Scientist: The target is MaoC from Pseudomonadota, possibly just one domain of it: MSDQVVEAMGRLTVGESYTVRKTISESDVYLYAGIVGDFHPNHVDEEYAVKHLGRRVAHGALLPGFVSRATVDMIGERLNPPGYAAQEFRLKMISPVFIGDTINTTVTVSGLDPERRKVVMTTEIRVGDRLCAVGDTTVKILRPVEEYASAGSEGRVGSNR

The starting design is an 80-residue minibinder: SKRLRRRFNVTFVAQLAAILRRHADTSLPPADATMVYGILDEAERDVRTAPDSEAAVDRLWDGLDTVPELSGRGPNRWFF

The two are predicted to dock like this:
Amino acid sequence: MSDQVVEAMGRLTVGESYTVRKTISESDVYLYAGIVGDFHPNHVDEEYAVKHLGRRVAHGALLPGFVSRATVDMIGERLNPPGYAAQEFRLKMISPVFIGDTINTTVTVSGLDPERRKVVMTTEIRVGDRLCAVGDTTVKILRPVEEYASAGSEGRVGSNR
Amino acid sequence: SKRLRRRFNVTFVAQLAAILRRHADTSLPPADATMVYGILDEAERDVRTAPDSEAAVDRLWDGLDTVPELSGRGPNRWFF
């Protein structure tokens, strides 16, 4: 286990948290639908969505992106060097996020594993007092560039490890 | 190590339980809230004592799936 990984993890504390706020717009949902090809009428057909859900809803699959953003904002700088990559998202959808809702995405450090180079965080997504999703996420701290890269000056290797 | 992993799972379950108890206190019908409190109390004991704490976390998720308002089967105003 390298000193750089130990130093990075030493900057984190179990129980610390960070919250990111974002209003989910119609443009956000339609852009996401276009990127991934998910045009289910829940997201893009107002009459269908009103009948079935009350309002058009954001894709459940869009929400992990905001978990990732909260992670970047909380720990991205502190884990660089050596950097990190996402390893696992688990998110249980409890209530829909509707177009126009402002979500608050909170990540809270629940585990620091220096041997496996993992940071585990509990996740929560809310609209006001309404709980929309809960779960956890894991990021993996990368091996330092000098341990990974072959001999040579400043050879950095792009890696999500 | 198993001991380190158990510590992580205990912390996660405690943090998740705090979130879900708050939700049950403020937003769930009384029957669903009662189910949630029981599930969370058992999960907090289970994660500390089970031979495999990862399996205890899995049982917690399975238990939460039985609660109508957490599984999409309930008559909450967001779905009906």

Where does it sit?

Colleague: Mostly across the target's strands. The binder's first helix lies over target residues Ser110, Thr122, Leu131 and Val134, its third helix meets Arg90 and Lys92, and its tail reaches the loop around Pro96. These structures and all effects on binding are computed, so they are presumably sensible estimates, but none is measured.

Scientist: Take each mutant against the incumbent, the best design so far. What do Gln15Gly and His23Gln do to the binder?

Colleague: The mutant is predicted to bind far worse, and cannot be placed reliably. In the first helix, Gln15 hydrogen-bonds to the target's Thr122 and Val109 backbone, while His23 rests on Leu131. Glycine cannot make those side-chain bonds and tends to weaken helices, though either replacement could be responsible.

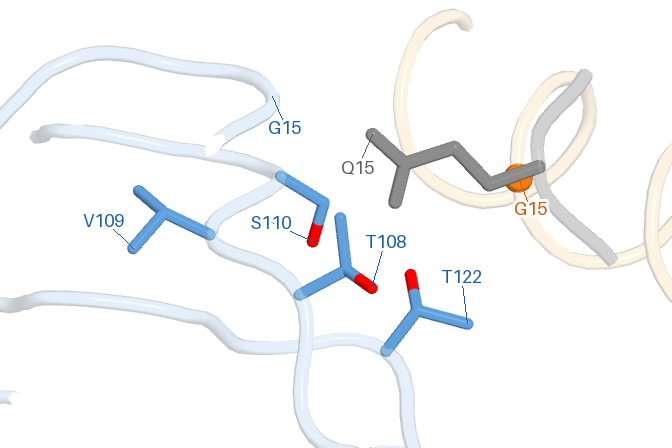
Gln15Gly near target Val109, Ser110 and Thr122, with the old side chain gray, the new one orange and target residues blue. Only one of the repeated predictions is pictured each time, with dashes for its possible hydrogen bonds; some don't hold up in repeat predictions, and the text doesn't count them.

Scientist: What about Arg22Met with Val57Tyr?

Colleague: Predicted affinity is much lower, again without a dependable pose. Methionine cannot keep Arg22's salt bridge to target Glu124. On the third helix, Val57 only grazes target Arg90, and a bulky tyrosine might not fit there.

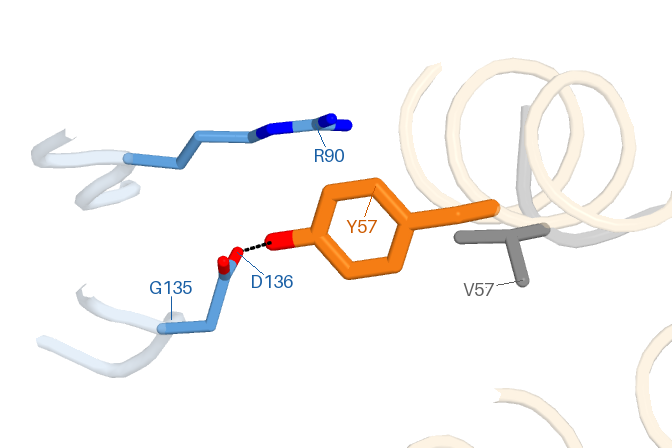
Val57Tyr beside target Arg90, Gly135 and Asp136.

Scientist: And Trp78Tyr, in the tail?

Colleague: That is predicted to be advantageous, and it becomes the incumbent. Tryptophan lies against target Pro96 and Phe98, whereas tyrosine keeps only Pro96. Binder Phe12 also loses target Gly135, so the contacts don't explain the gain.

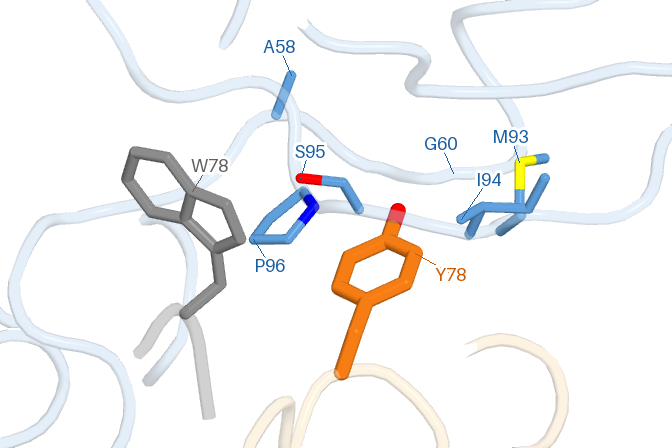
Trp78Tyr near target Ile94, Ser95 and Pro96, with the old binder laid onto the new pose.

Scientist: How does Arg22Lys fare?

Colleague: It scores level with the incumbent, which stays. Here Arg22 lacks its earlier salt bridge, and either side chain puts a positive charge near the target's positive Arg126.

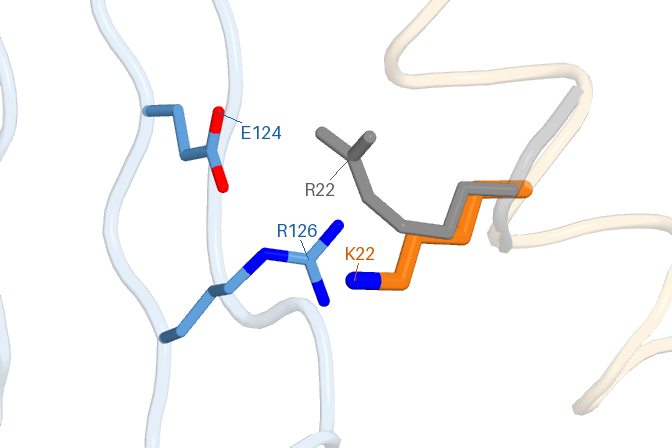
Arg22Lys beside target Glu124 and Arg126.

Scientist: Suppose we combine Ile19Tyr, Trp61Leu and Tyr78Phe.

Colleague: They are predicted to be very damaging, leaving the pose uncertain. Ile19 sits against target Glu124 and Leu131, where tyrosine may be too large. Trp61 spreads from the third helix over target Arg90, Lys92, Val134 and Gly135, an area leucine probably cannot cover. Phenylalanine removes Tyr78's hydroxyl. Their effects can't be separated.

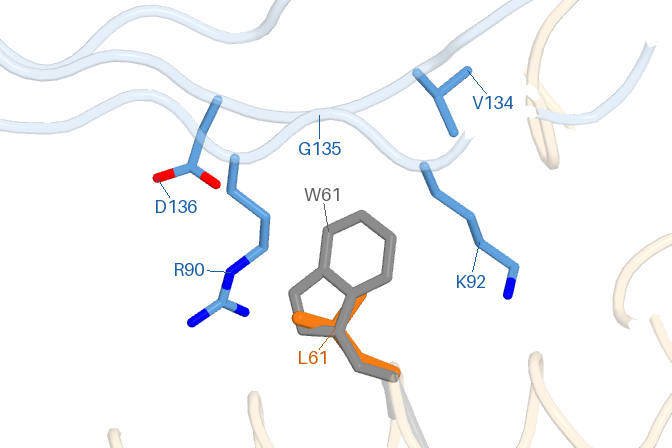
Trp61Leu near target Arg90, Lys92 and Val134, with the mutant laid onto the earlier design's pose.

Scientist: What happens with Ser1Asp and Glu69Met?

Colleague: This mutant is predicted to bind worse. Ser1 makes a backbone hydrogen bond to target Glu115, which aspartate loses, perhaps because the two negative charges repel. Loop position 69 only brushes target Ile94 either way.

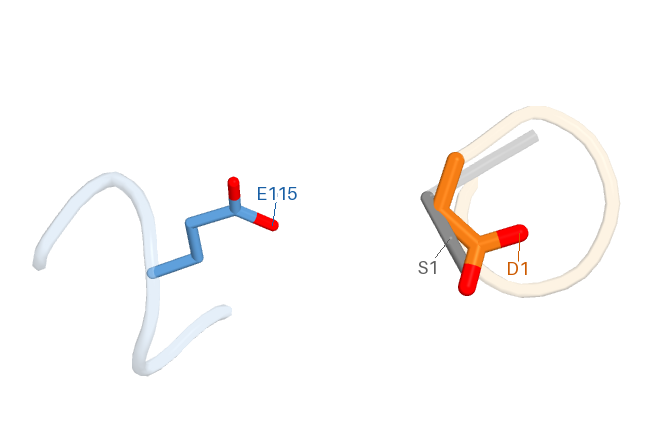
Ser1Asp beside target Glu115.

Scientist: Then Phe8Asn, Ile39Val and Phe79Tyr together?

Colleague: Predicted affinity is higher, and all three carry forward. In the first helix, Asn8 keeps phenylalanine's contact with target Gly111 and trades Asp113 for a hydrogen bond to the Leu112 backbone. Tyr79 settles against target Ile94 and Ser95, where Phe79 had no stable contact. Position 39, in the second helix, has no lasting partner either way. The new bond and the tail packing are both plausible contributors.

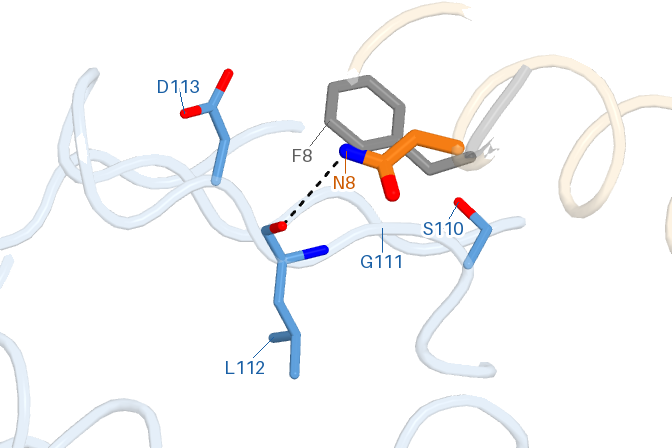
Phe8Asn beside target Gly111, Leu112 and Asp113.

Scientist: What does Arg22Lys do in this background?

Colleague: It is predicted to be tolerated, with no gain, so arginine stays. This time Arg22 does pair with target Glu124, while lysine loses that salt bridge and remains near Arg126. The bridge seems to matter little.

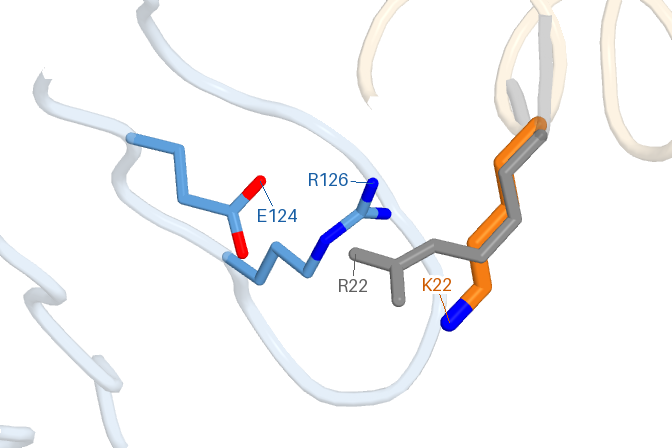
Arg22Lys with target Glu124 and Arg126.

Scientist: How about Phe12Ala, Gln15Ser and Leu20Phe, all in the first helix?

Colleague: The mutant scores far below the incumbent. Alanine gives up Phe12's packing on target Thr122 and Asp136. Serine still touches Thr122 but loses Gln15's hydrogen bonds to it and to Val109. Phe20 adds contact with target Leu131 and Val134, though binder Leu16 slips off Val134. Shortening two central side chains likely costs more than the added ring returns.

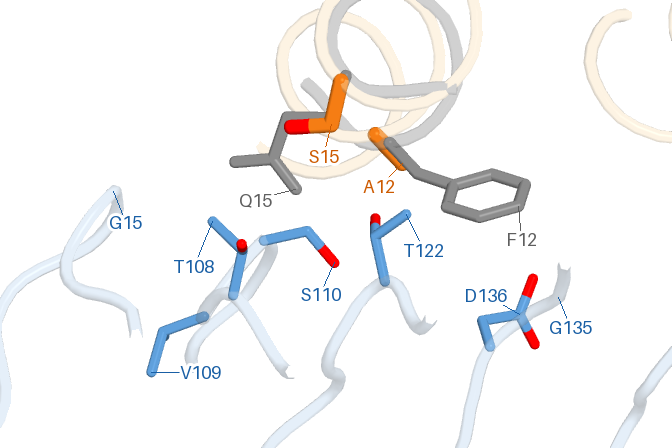
Gln15Ser and Phe12Ala near target Val109, Ser110, Thr122 and Asp136.

Scientist: And Ile19Met, Asp65Lys and Tyr79Leu?

Colleague: Predicted binding is far worse. Met19 keeps target Glu124 and reaches Thr122, but leaves the hydrophobic Leu131 and Val134. On the third helix, Lys65 replaces Asp65's salt bridge to target Lys92 with a like charge and no stable contact. Leu79 loses Ile94 and Ser95, merely skimming Met93. Any of these could contribute.

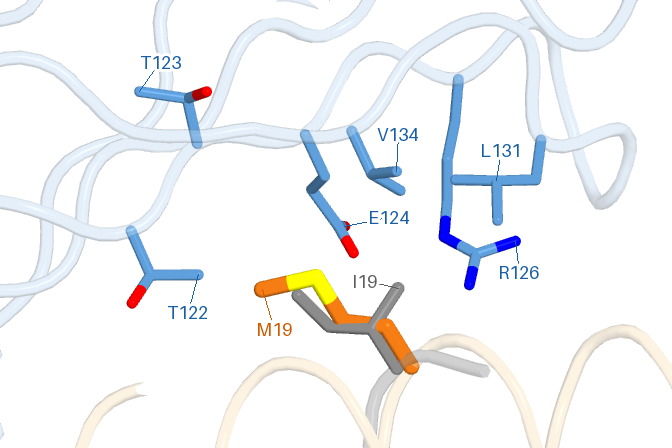
Ile19Met near target Thr122, Glu124, Leu131 and Val134.

Scientist: What comes of Phe12Tyr with Tyr78Arg?

Colleague: This pair is predicted to bind better and becomes the incumbent. Tyr12 retains target Thr122 and Asp136, adds Ser110 and Val120, and hydrogen-bonds to Asp136. Arg78 gives up tyrosine's contact, by now with Phe98, and only grazes target His52 and Leu53. Elsewhere, binder Arg22 pairs with target Asp129, and binder Leu16 moves from Val134 to Thr122. A hydroxyl suits the carboxylate of Asp136, making Tyr12 an appealing explanation, but it isn't tested alone.

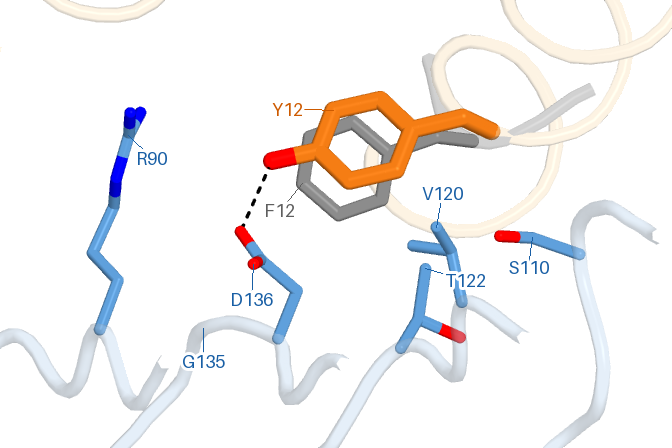
Phe12Tyr near target Ser110, Val120, Thr122 and Asp136.

Scientist: Consider Ile19Met, Trp61Phe and Arg78Lys.

Colleague: Together they are predicted to be severely damaging. Met19 again leaves target Leu131 and Val134. The smaller Phe61 holds Arg90 and Lys92 but loses Val134 and Gly135, while Lys78 hardly touches the target, much like arginine. Binder Asp58 gains a salt bridge to Arg90, which apparently cannot offset the thinner packing.

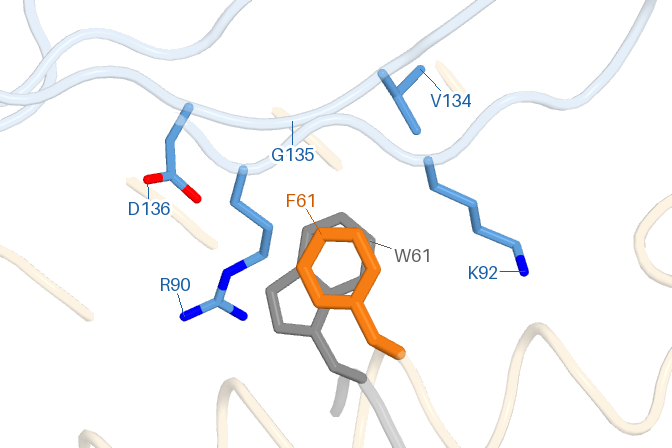
Trp61Phe near target Arg90, Lys92, Val134 and Gly135.

Scientist: What about Leu16Ala alone?

Colleague: Its predicted affinity is lower. Leucine reaches from the first helix onto target Thr122, which alanine scarcely touches, and binder Tyr12 loses target Val120 too. This suggests that the bulk at position 16 fills useful space.

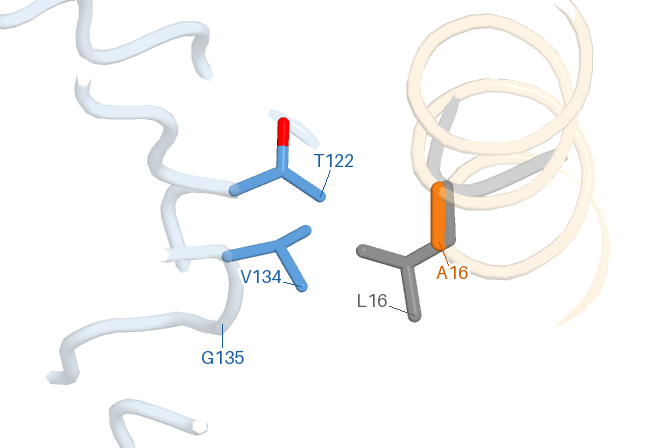
Leu16Ala near target Thr122 and Val134.

Scientist: And Arg5Tyr with Phe80Ser?

Colleague: The mutant scores below the incumbent, and the pose shifts. Tyr5 lies on target Pro114, ending Arg5's like-charge contact with Arg116. At the tail's tip, serine loses Phe80's packing along target Met93 through Pro96. Binder Ser1 and Asn8 also lose their hydrogen bonds, so the cost may come from either end.

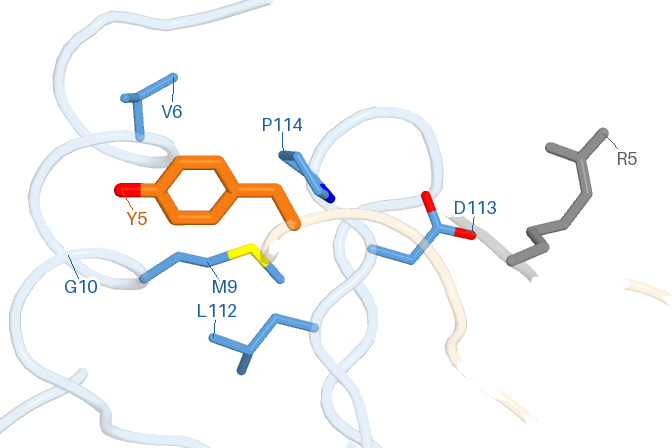
Arg5Tyr near target Asp113 and Pro114, with the old binder laid onto the new pose.

Scientist: How do Ile19Gln, Leu20Phe and Glu54Asp compare?

Colleague: They are predicted to bind much worse. Polar Gln19 keeps only target Glu124, and although Phe20 takes up Leu131 and Val134, it may be a poor substitute for isoleucine on that patch. On the third helix, the shorter Asp54 loses Glu54's salt bridge to target Arg116.

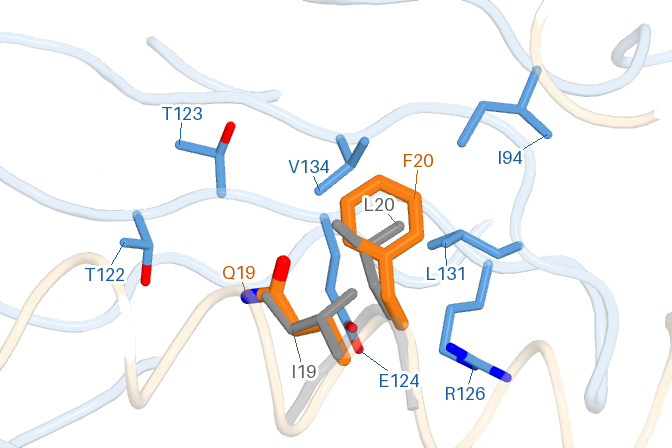
Ile19Gln and Leu20Phe near target Glu124, Leu131 and Val134.

Scientist: What about Asn8Met with Glu54Gly?

Colleague: Predicted affinity is essentially unchanged, and the incumbent stands. Met8 exchanges the hydrogen bond to target Leu112 for packing along Gly111, Leu112 and Asp113. Gly54 loses the bridge to Arg116. Either both interactions are dispensable or the new packing compensates.

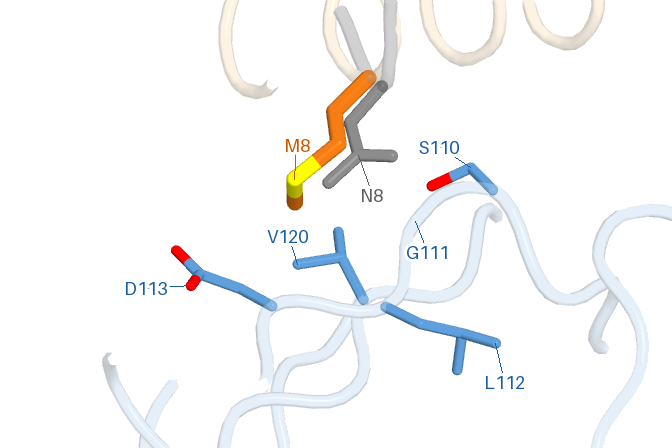
Asn8Met beside target Gly111, Leu112 and Asp113.

Scientist: And Tyr79Met?

Colleague: It is predicted to be tolerated, but brings no improvement and isn't kept. Tyr79 now rests on target Leu53, Pro96 and Phe98, while methionine only brushes Pro96, and binder Phe80 loses Ile94 and Ser95. The contacts don't explain why that costs so little.

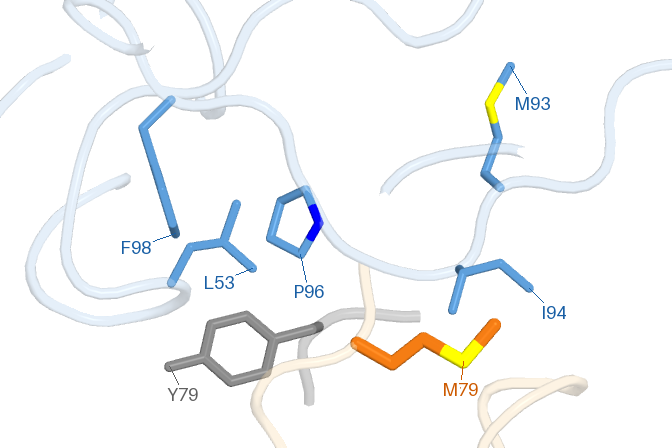
Tyr79Met near target Leu53, Pro96 and Phe98.

Scientist: Which design is best overall?

Colleague: The one reached with Phe12Tyr and Tyr78Arg: SKRLRRRNNVTYVAQLAAILRRHADTSLPPADATMVYGVLDEAERDVRTAPDSEAAVDRLWDGLDTVPELSGRGPNRRYF

Relative to the start it carries Phe8Asn, Phe12Tyr, Ile39Val, Trp78Arg and Phe79Tyr. It is predicted to bind far better, with a confidently modelled interface.

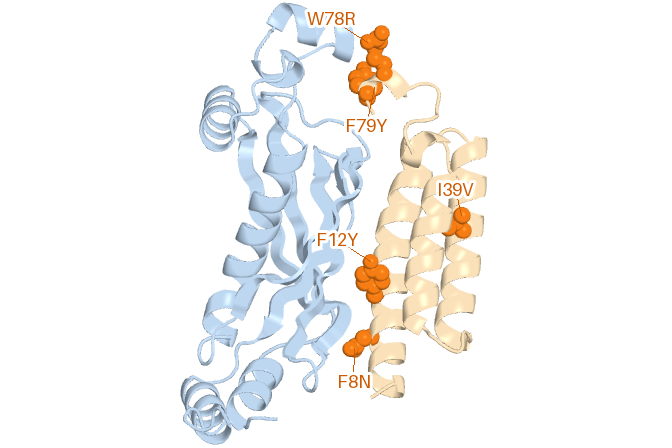
The final complex, with the target pale blue, the binder pale orange and side chains that differ from the start as orange spheres.

Scientist: So what does this target want from a binder?

Colleague: The predictions favor a first helix that fits closely over the target's strands. That means an aromatic at binder position 12, plausibly tyrosine for target Asp136, and glutamine at 15 to hydrogen-bond with Val109 and Thr122. Position 16 needs leucine's bulk, and 19 seems to suit isoleucine against Leu131 and Val134. The third helix appears to need tryptophan's broad ring at 61 and an acid at 65 for target Lys92, while an aromatic at 80 covers Met93 through Pro96. Of these, only Leu16 is tested alone.

Binder positions 8, 22, 54, 78 and 79 look more forgiving. The predictions argue against shrinking the central side chains, giving up hydrophobic contact with target Leu131 and Val134, or placing like charges beside target Lys92 or Glu115.